Substitutions in a minibinder against Hermetia illucens aralkylamine N-acetyltransferase

A loop proline, contacted by both helices of a 63-residue minibinder, marks this site on aralkylamine N-acetyltransferase from Hermetia illucens. All structures and binding effects described here are computed, not measured.

Target sequence: MSPTSEVTIRLATPADMEDILHGFRTYYTAHEPLSGAHKIKKMTPVEEEYYMLVARKSLSLVATNPDQGGKLVGFLTCHIYTPRFDQEVADLLAKYPPDERFITIESIFQKMDRETNLLEVYKVDKVFALFSLGVDPSMRGKSIGFRLVEKALSMAQSLGCKIASVDCTSYYSAQIAQRLGMKCIHEIAYADFVDENGEQIFKPLPIHTHLKRFVKVF

Starting binder: SSMAIYFLMMELRRIAKKAYKIMKENPDEDSDIYKKAKAEYDKANKELIKLLVEGMDNYRGHI

Computed backbone of the complex, before any changes:
Amino acid sequence: MSPTSEVTIRLATPADMEDILHGFRTYYTAHEPLSGAHKIKKMTPVEEEYYMLVARKSLSLVATNPDQGGKLVGFLTCHIYTPRFDQEVADLLAKYPPDERFITIESIFQKMDRETNLLEVYKVDKVFALFSLGVDPSMRGKSIGFRLVEKALSMAQSLGCKIASVDCTSYYSAQIAQRLGMKCIHEIAYADFVDENGEQIFKPLPIHTHLKRFVKVF
Amino acid sequence: SSMAIYFLMMELRRIAKKAYKIMKENPDEDSDIYKKAKAEYDKANKELIKLLVEGMDNYRGHI
């Protein structure tokens, strides 16, 4: 078993984007609790553009394995959110017909935002946002997700951000955020996120019970 | 309930998708049937995008 210090954590470059997209299309979509629970199992074109819009910002991180010639084995996309991003997303969405998968997944995050809008709660005009975390399944159990989040929080602090945030969809990502001293300020139980017939909209693996919003104040 | 916005978005999607199908089945952009369907699509899709973006939260952790 390899120690966690063998993997390199660095800023993503444009050369990493093809490998990050591959991760989104494969192990991220298969294993992320909301993406994996949706009846439509393949990431759609609008979803790919949405996730890659953030990935291409200059603040995303990658994990590479020197033992495999520097193969990308994990990523954490990040950006500094401001309301200007909302217009970028609106412009992107206008290029596609309305996508059921995108709307369904985004609806629980919209509920989270309506209940805990970070700009209003913390009186800030920007947030360092940890957006999407993916780890190659062959490298699970080696703390790569923890190291990526730890590096992102260090970077947010060094950039002078007032807060960093992450919405954790999984038990495992919530554990990482807790271990790194982030505070859970709100949660939505998947069991309470139901349609008009009382049927649960997301039924991920049973270990994943809540969407949790974590914040680090620097 | 707080789910009312989600149900509205799904209804708007249904409306837009129906109109989009008519546009695809009648691709002559100068025809009255295409123009009417496009107007219905644009109205529904514009409102849907507005609802999506006004509540969108970019702090998702997908782990």

The proline is target P98, which lies near target I103 among the side chains of binder helices 1 and 2. A C-terminal loop follows helix 2. Each mutant is built on and compared with the parent, the best design so far. Substitutions always refer to the binder.

(1) I49L alters a helix 2 isoleucine that rests against target A90, L93 and A94. The mutation is predicted to compromise affinity. Leucine keeps L93 and A94 but loses A90, suggesting that isoleucine's branching fits this nonpolar patch better. New binder loop contacts with target Y51, Y81 and D113 do not compensate, and the parent is kept.

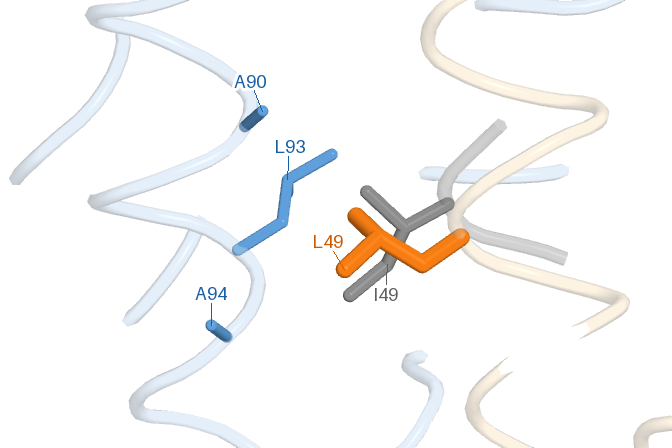
I49L beside target A90, L93 and A94, with the old side chain gray, the new one orange and target residues blue. Only one of the repeated predictions is pictured each time, with dashes for its possible hydrogen bonds; the text goes by what most predictions agree on, which may be fewer bonds.

(2) R60I replaces a loop arginine that has no persistent target contact. Scoring places its predicted binding level with the parent. Isoleucine meets target F109, a chemically suitable pairing that apparently adds little, and is not retained.

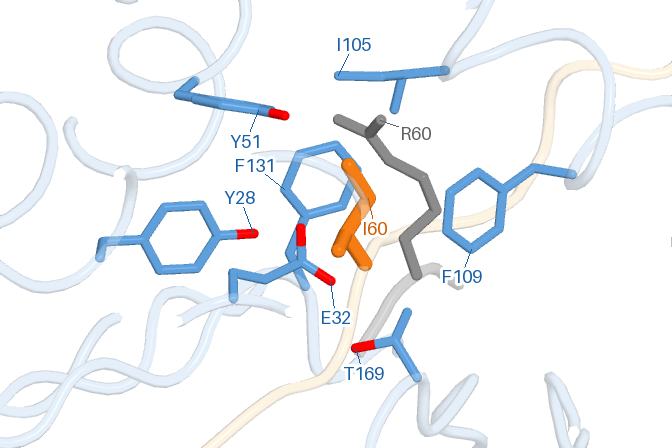
R60I with nearby target residues, including Y51, F109 and F131.

(3) Y20F/H62L changes a helix 1 tyrosine touching target P97 and a loop histidine without a stable partner. Predicted binding is flat relative to the parent. F20 loses P97, and L62 only grazes the target around F131 and D167. Neither original side chain seems essential in this parent, which is kept.

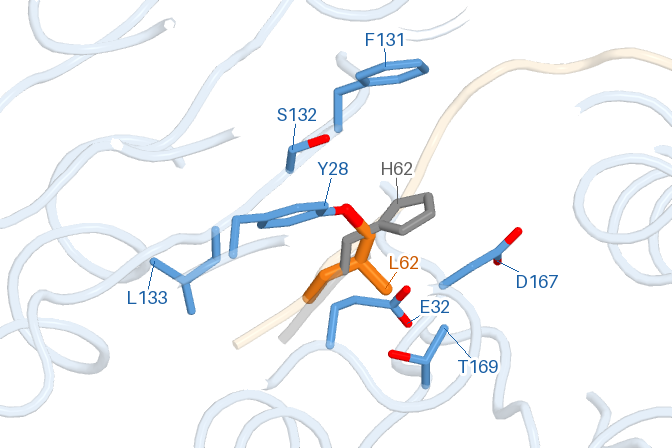
H62L among target Y28, E32, F131, S132, L133, D167 and T169.

(4) D57H replaces a loop aspartate that makes no lasting contact. Carrying it, the binder is predicted to bind better than the parent. Histidine lies against target Y81, and its backbone hydrogen bonds to target D113. The ring contact may help, as may removing a negative charge near target D86 and D113. This mutant becomes the parent.

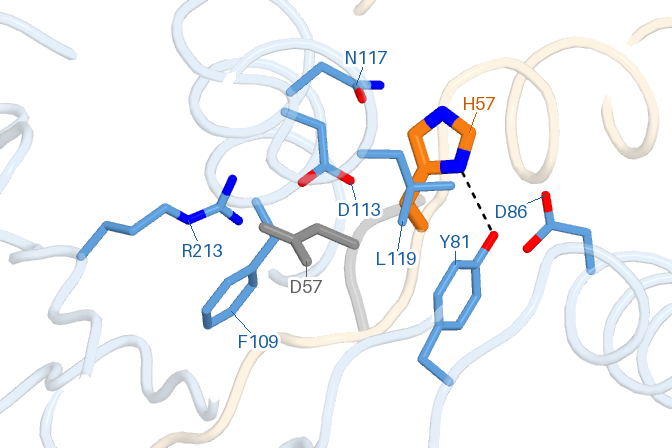
D57H with target residues including Y81, D86 and D113.

(5) S2N/R13K changes a serine hydrogen bonded to target K111 and R114, and a helix 1 arginine that touches target P98 and I103 and forms a salt bridge with E100. The pair spares predicted affinity. N2 touches K111 and hydrogen bonds to R114, while K13 reproduces the arginine's contacts, probably explaining the tolerance. Binder H57 loses target Y81. Neither substitution is retained.

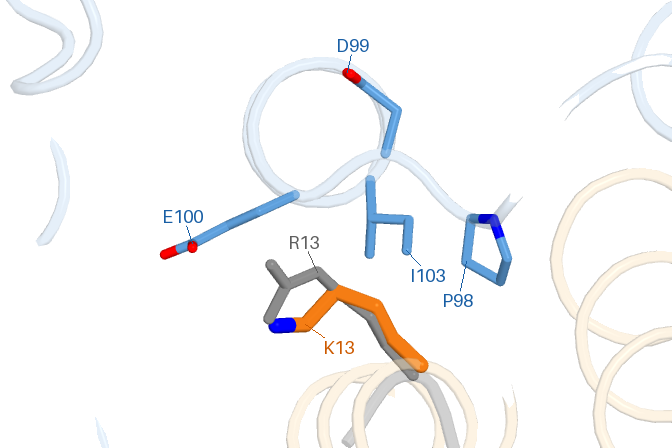
R13K beside target P98, D99, E100 and I103.

(6) N45I/L52W alters helix 2, where N45 touches target P98, and L52 nestles against target L93, F102 and I103 while its backbone bonds to Q110. Scoring places predicted binding far below the parent, which is kept. The mutant cannot be reliably positioned on the target. Tryptophan may be too bulky for the leucine's site, but the substitutions are not tested separately.

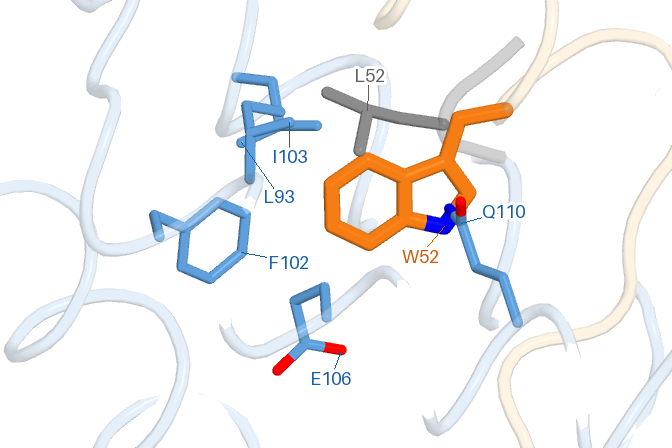
L52W with target L93, F102, I103, E106 and Q110.

(7) L48V/G61V changes a helix 2 leucine against target P98 and I103, and a loop glycine whose backbone now pairs with those of target L130 and D167. Computed binding is essentially flat. V48 keeps the leucine's partners, and V61 retains the D167 bond while touching target L130, L133 and V166. Binder S2 and I5 lose their hold on target K111 and R114, possibly offsetting the added packing. The parent stands.

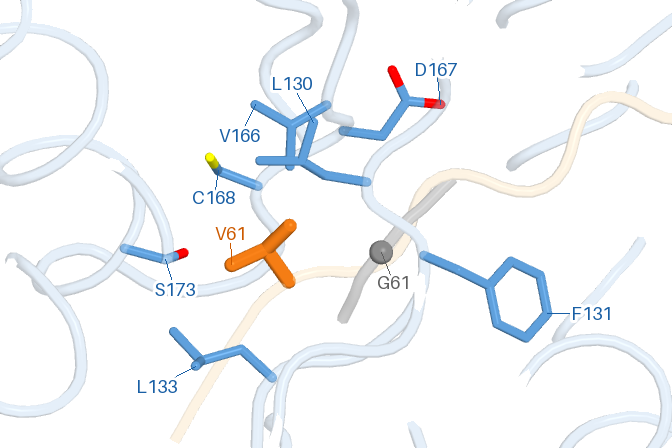
G61V near target L130, L133, V166 and D167, with the old binder superimposed on the new pose.

(8) F7Y adds a hydroxyl to a helix 1 ring lying against target D195 and E196. Carrying it, the binder is expected to bind like the parent. Tyrosine preserves those contacts and hydrogen bonds to the backbone of target V194 and D195. These bonds may merely replace bonds to water. F7 stays.

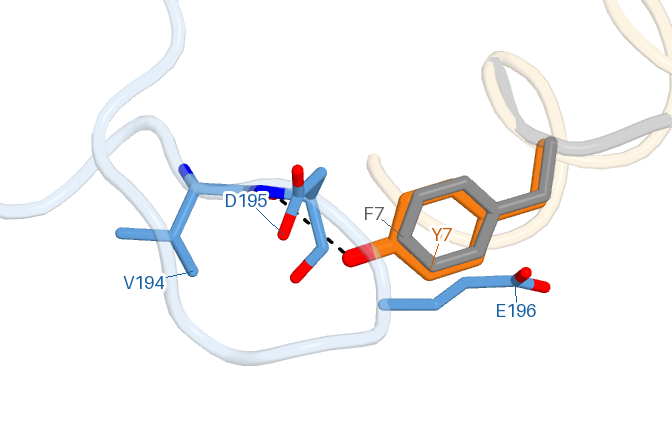
F7Y beside target V194, D195 and E196.

(9) H57K replaces the loop histidine that touches target Y81 and bonds through its backbone to D113. The mutation boosts predicted affinity. Lysine only brushes target Y81 and D86. Binder M56 gains target F102, while binder M9 and N58 lose target Q110 and F85, respectively. The contacts do not clearly explain the gain, although positive charge may suit the acidic surroundings. This mutant becomes the parent.

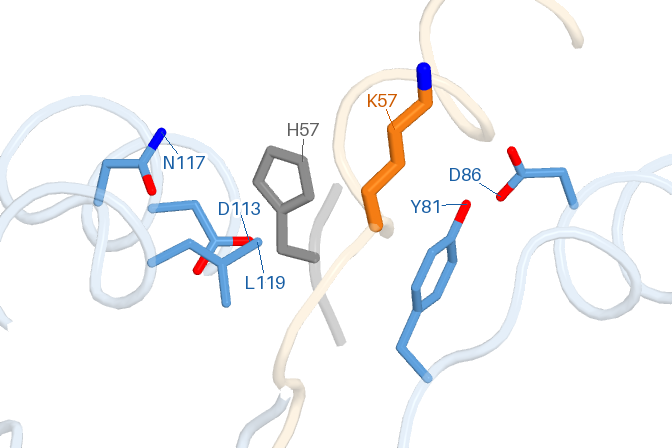
H57K with target Y81, D86, D113, N117 and L119.

(10) M56L alters a loop methionine contacting target Y50, V89, F102 and E106. Its computed affinity comes out level with the parent. Leucine keeps only Y50 and V89, suggesting that methionine's longer reach is dispensable. M56 stays.

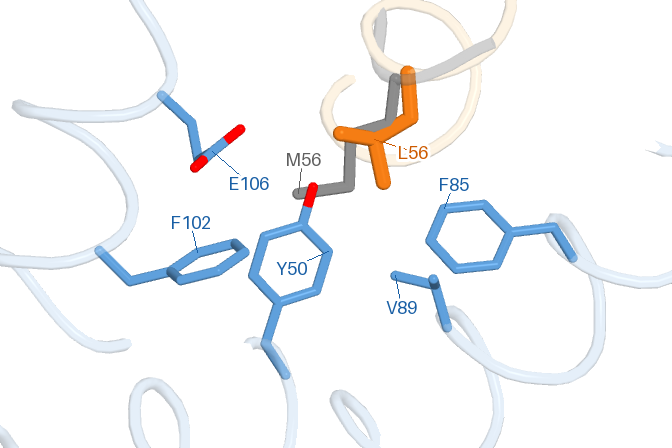
M56L among target Y50, F85, V89, F102 and E106.

(11) F7Y, now on the K57 parent, again alters the ring against target D195 and E196. Predicted binding is flat. The bonds to the target V194 and D195 backbone recur, and binder H62 gains target D167, apparently without net benefit. The parent is unchanged.

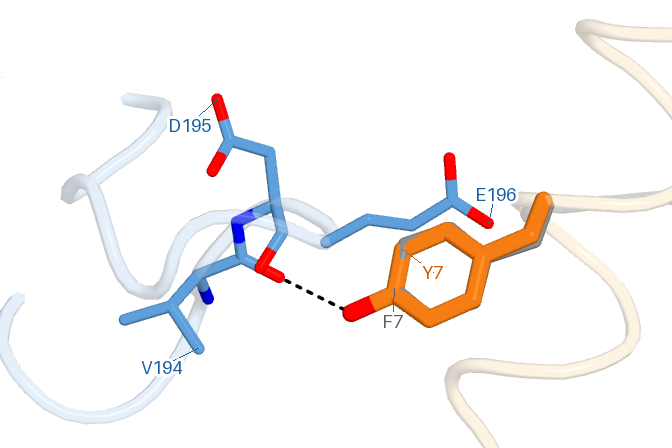
F7Y with target V194, D195 and E196.

(12) N45V replaces the helix 2 asparagine touching target P98. With valine, the binder is predicted to bind like the parent, which is kept. The P98 contact persists, and binder R13 and N58 gain hydrogen bonds to the target P98 backbone and D113, respectively. Tolerance of a branched nonpolar residue here points toward L52W as the problem in mutant 6, without proving it.

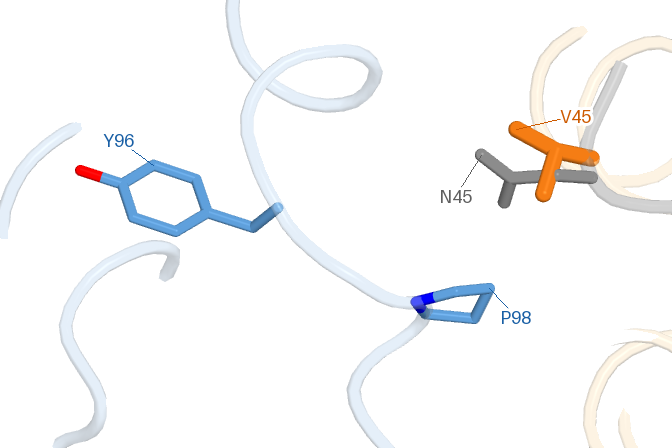
N45V beside target Y96 and P98.

(13) I5E/Y6I changes helix 1, where I5 touches target R114 and Y6 lies against target T104, S107 and I201. The pair compromises predicted affinity. E5 forms a salt bridge with R114, while I6 keeps S107 but trades T104 and I201 for target K111, R114 and F193. Binder M9 and M10 also change partners. Loss of the ring may reseat the helix unfavorably, though either substitution could be responsible. Neither is retained.

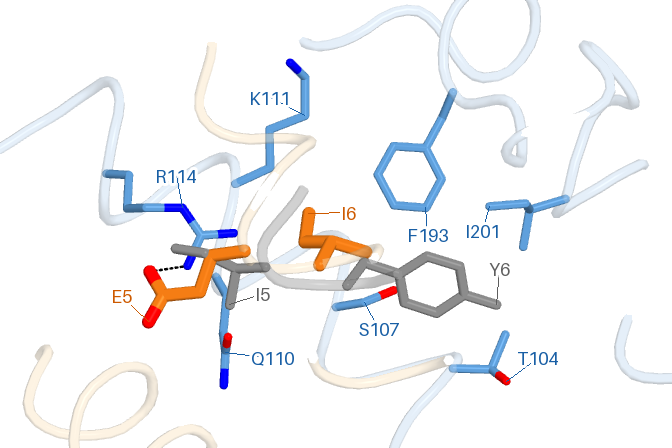
I5E/Y6I with target residues including T104, S107, R114, F193 and I201.

(14) R60Y replaces the loop arginine, which in this parent forms salt bridges with target E106 and D113. Scoring puts predicted binding on a par with the parent. Tyrosine rests against target F109 and D113, so the bridges may contribute little or be replaceable by packing. The substitution is not retained.

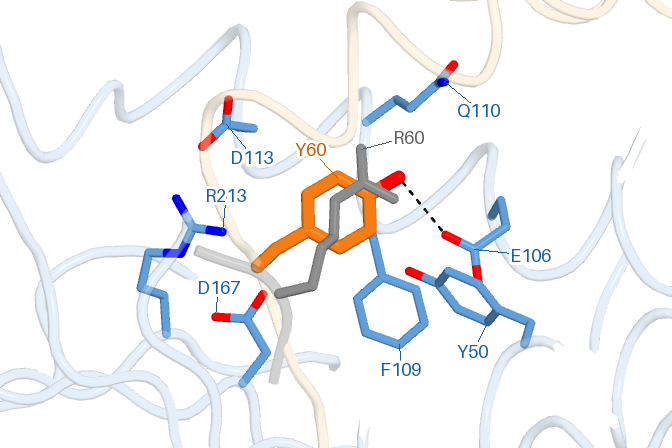
R60Y with target residues including E106, F109 and D113.

(15) R13Y/R60G replaces the helix 1 arginine that contacts target P98, E100 and I103, and the loop arginine paired with target E106 and D113. Predicted binding is up relative to the parent. Y13 gives up the E100 salt bridge but covers target P98, D99, E100 and I103. G60 forms backbone hydrogen bonds with the target strand at V166 and D167, and binder K57 gains a salt bridge to target D86. Glycine may let the loop approach the strand, and tyrosine may offer broader packing, but their contributions are not separated. This mutant becomes the parent.

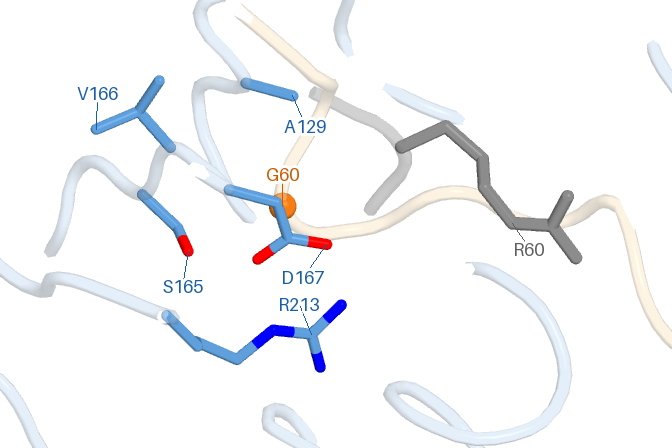
R60G near target A129, S165, V166, D167 and R213, with the old binder superimposed on the new pose.

(16) F7Y, on the Y13/G60 parent, modifies the phenylalanine contacting target D195 and E196. Carrying it, the binder is expected to bind like the parent. The same bonds to the target backbone form, and binder M3 gains target K111. The hydroxyl again appears dispensable, and F7 stays.

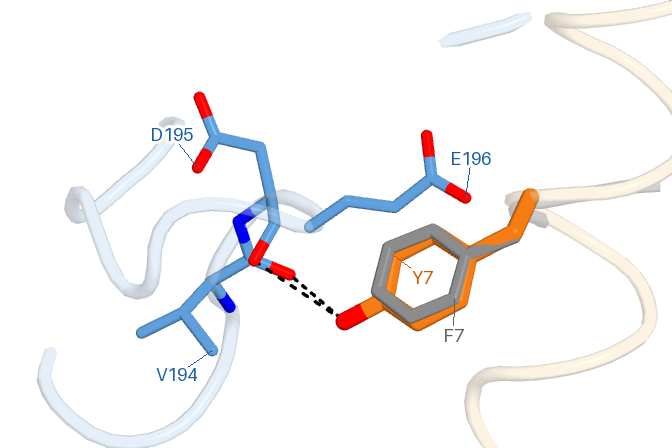
F7Y next to target V194, D195 and E196.

The best design is mutant 15, which differs from the start by R13Y/D57K/R60G. It is predicted to bind far better than the start, and its interface is modelled with confidence.

Final binder: SSMAIYFLMMELYRIAKKAYKIMKENPDEDSDIYKKAKAEYDKANKELIKLLVEGMKNYGGHI

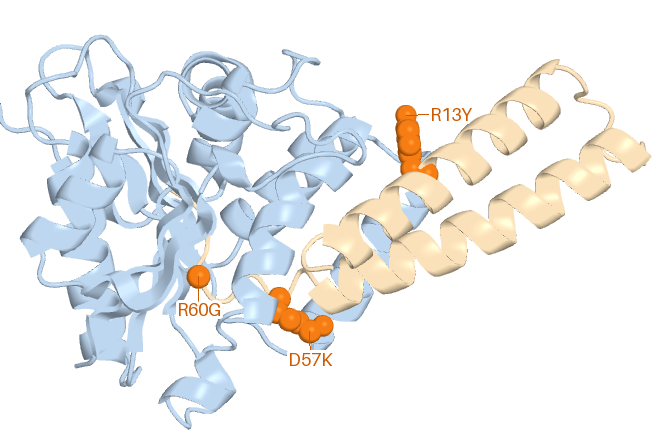
The final complex, with the target pale blue, the binder pale orange and side chains that differ from the start as orange spheres.

The predictions favor a largely nonpolar binder surface around target L93, P98 and I103. Helix 2 supplies aliphatic residues at 48, 49 and 52, with isoleucine preferred over leucine at 49 and valine tolerated at 45 and 48. Helix 1 supplies aromatic rings at 6, against target T104, S107 and I201, at 7, against D195 and E196, and at 13, beside P98.

In the binder loop, the predictions accept methionine or leucine at 56 and rank lysine above histidine above aspartate at 57, near target D86. They favor glycine at 60 together with tyrosine at 13, in a structure where the backbone of residues 60 to 63 bonds to the target around F131 and D167. They disfavor I49L, I5E/Y6I and especially N45I/L52W. An added hydrogen bond or salt bridge does not by itself ensure stronger predicted binding to this target.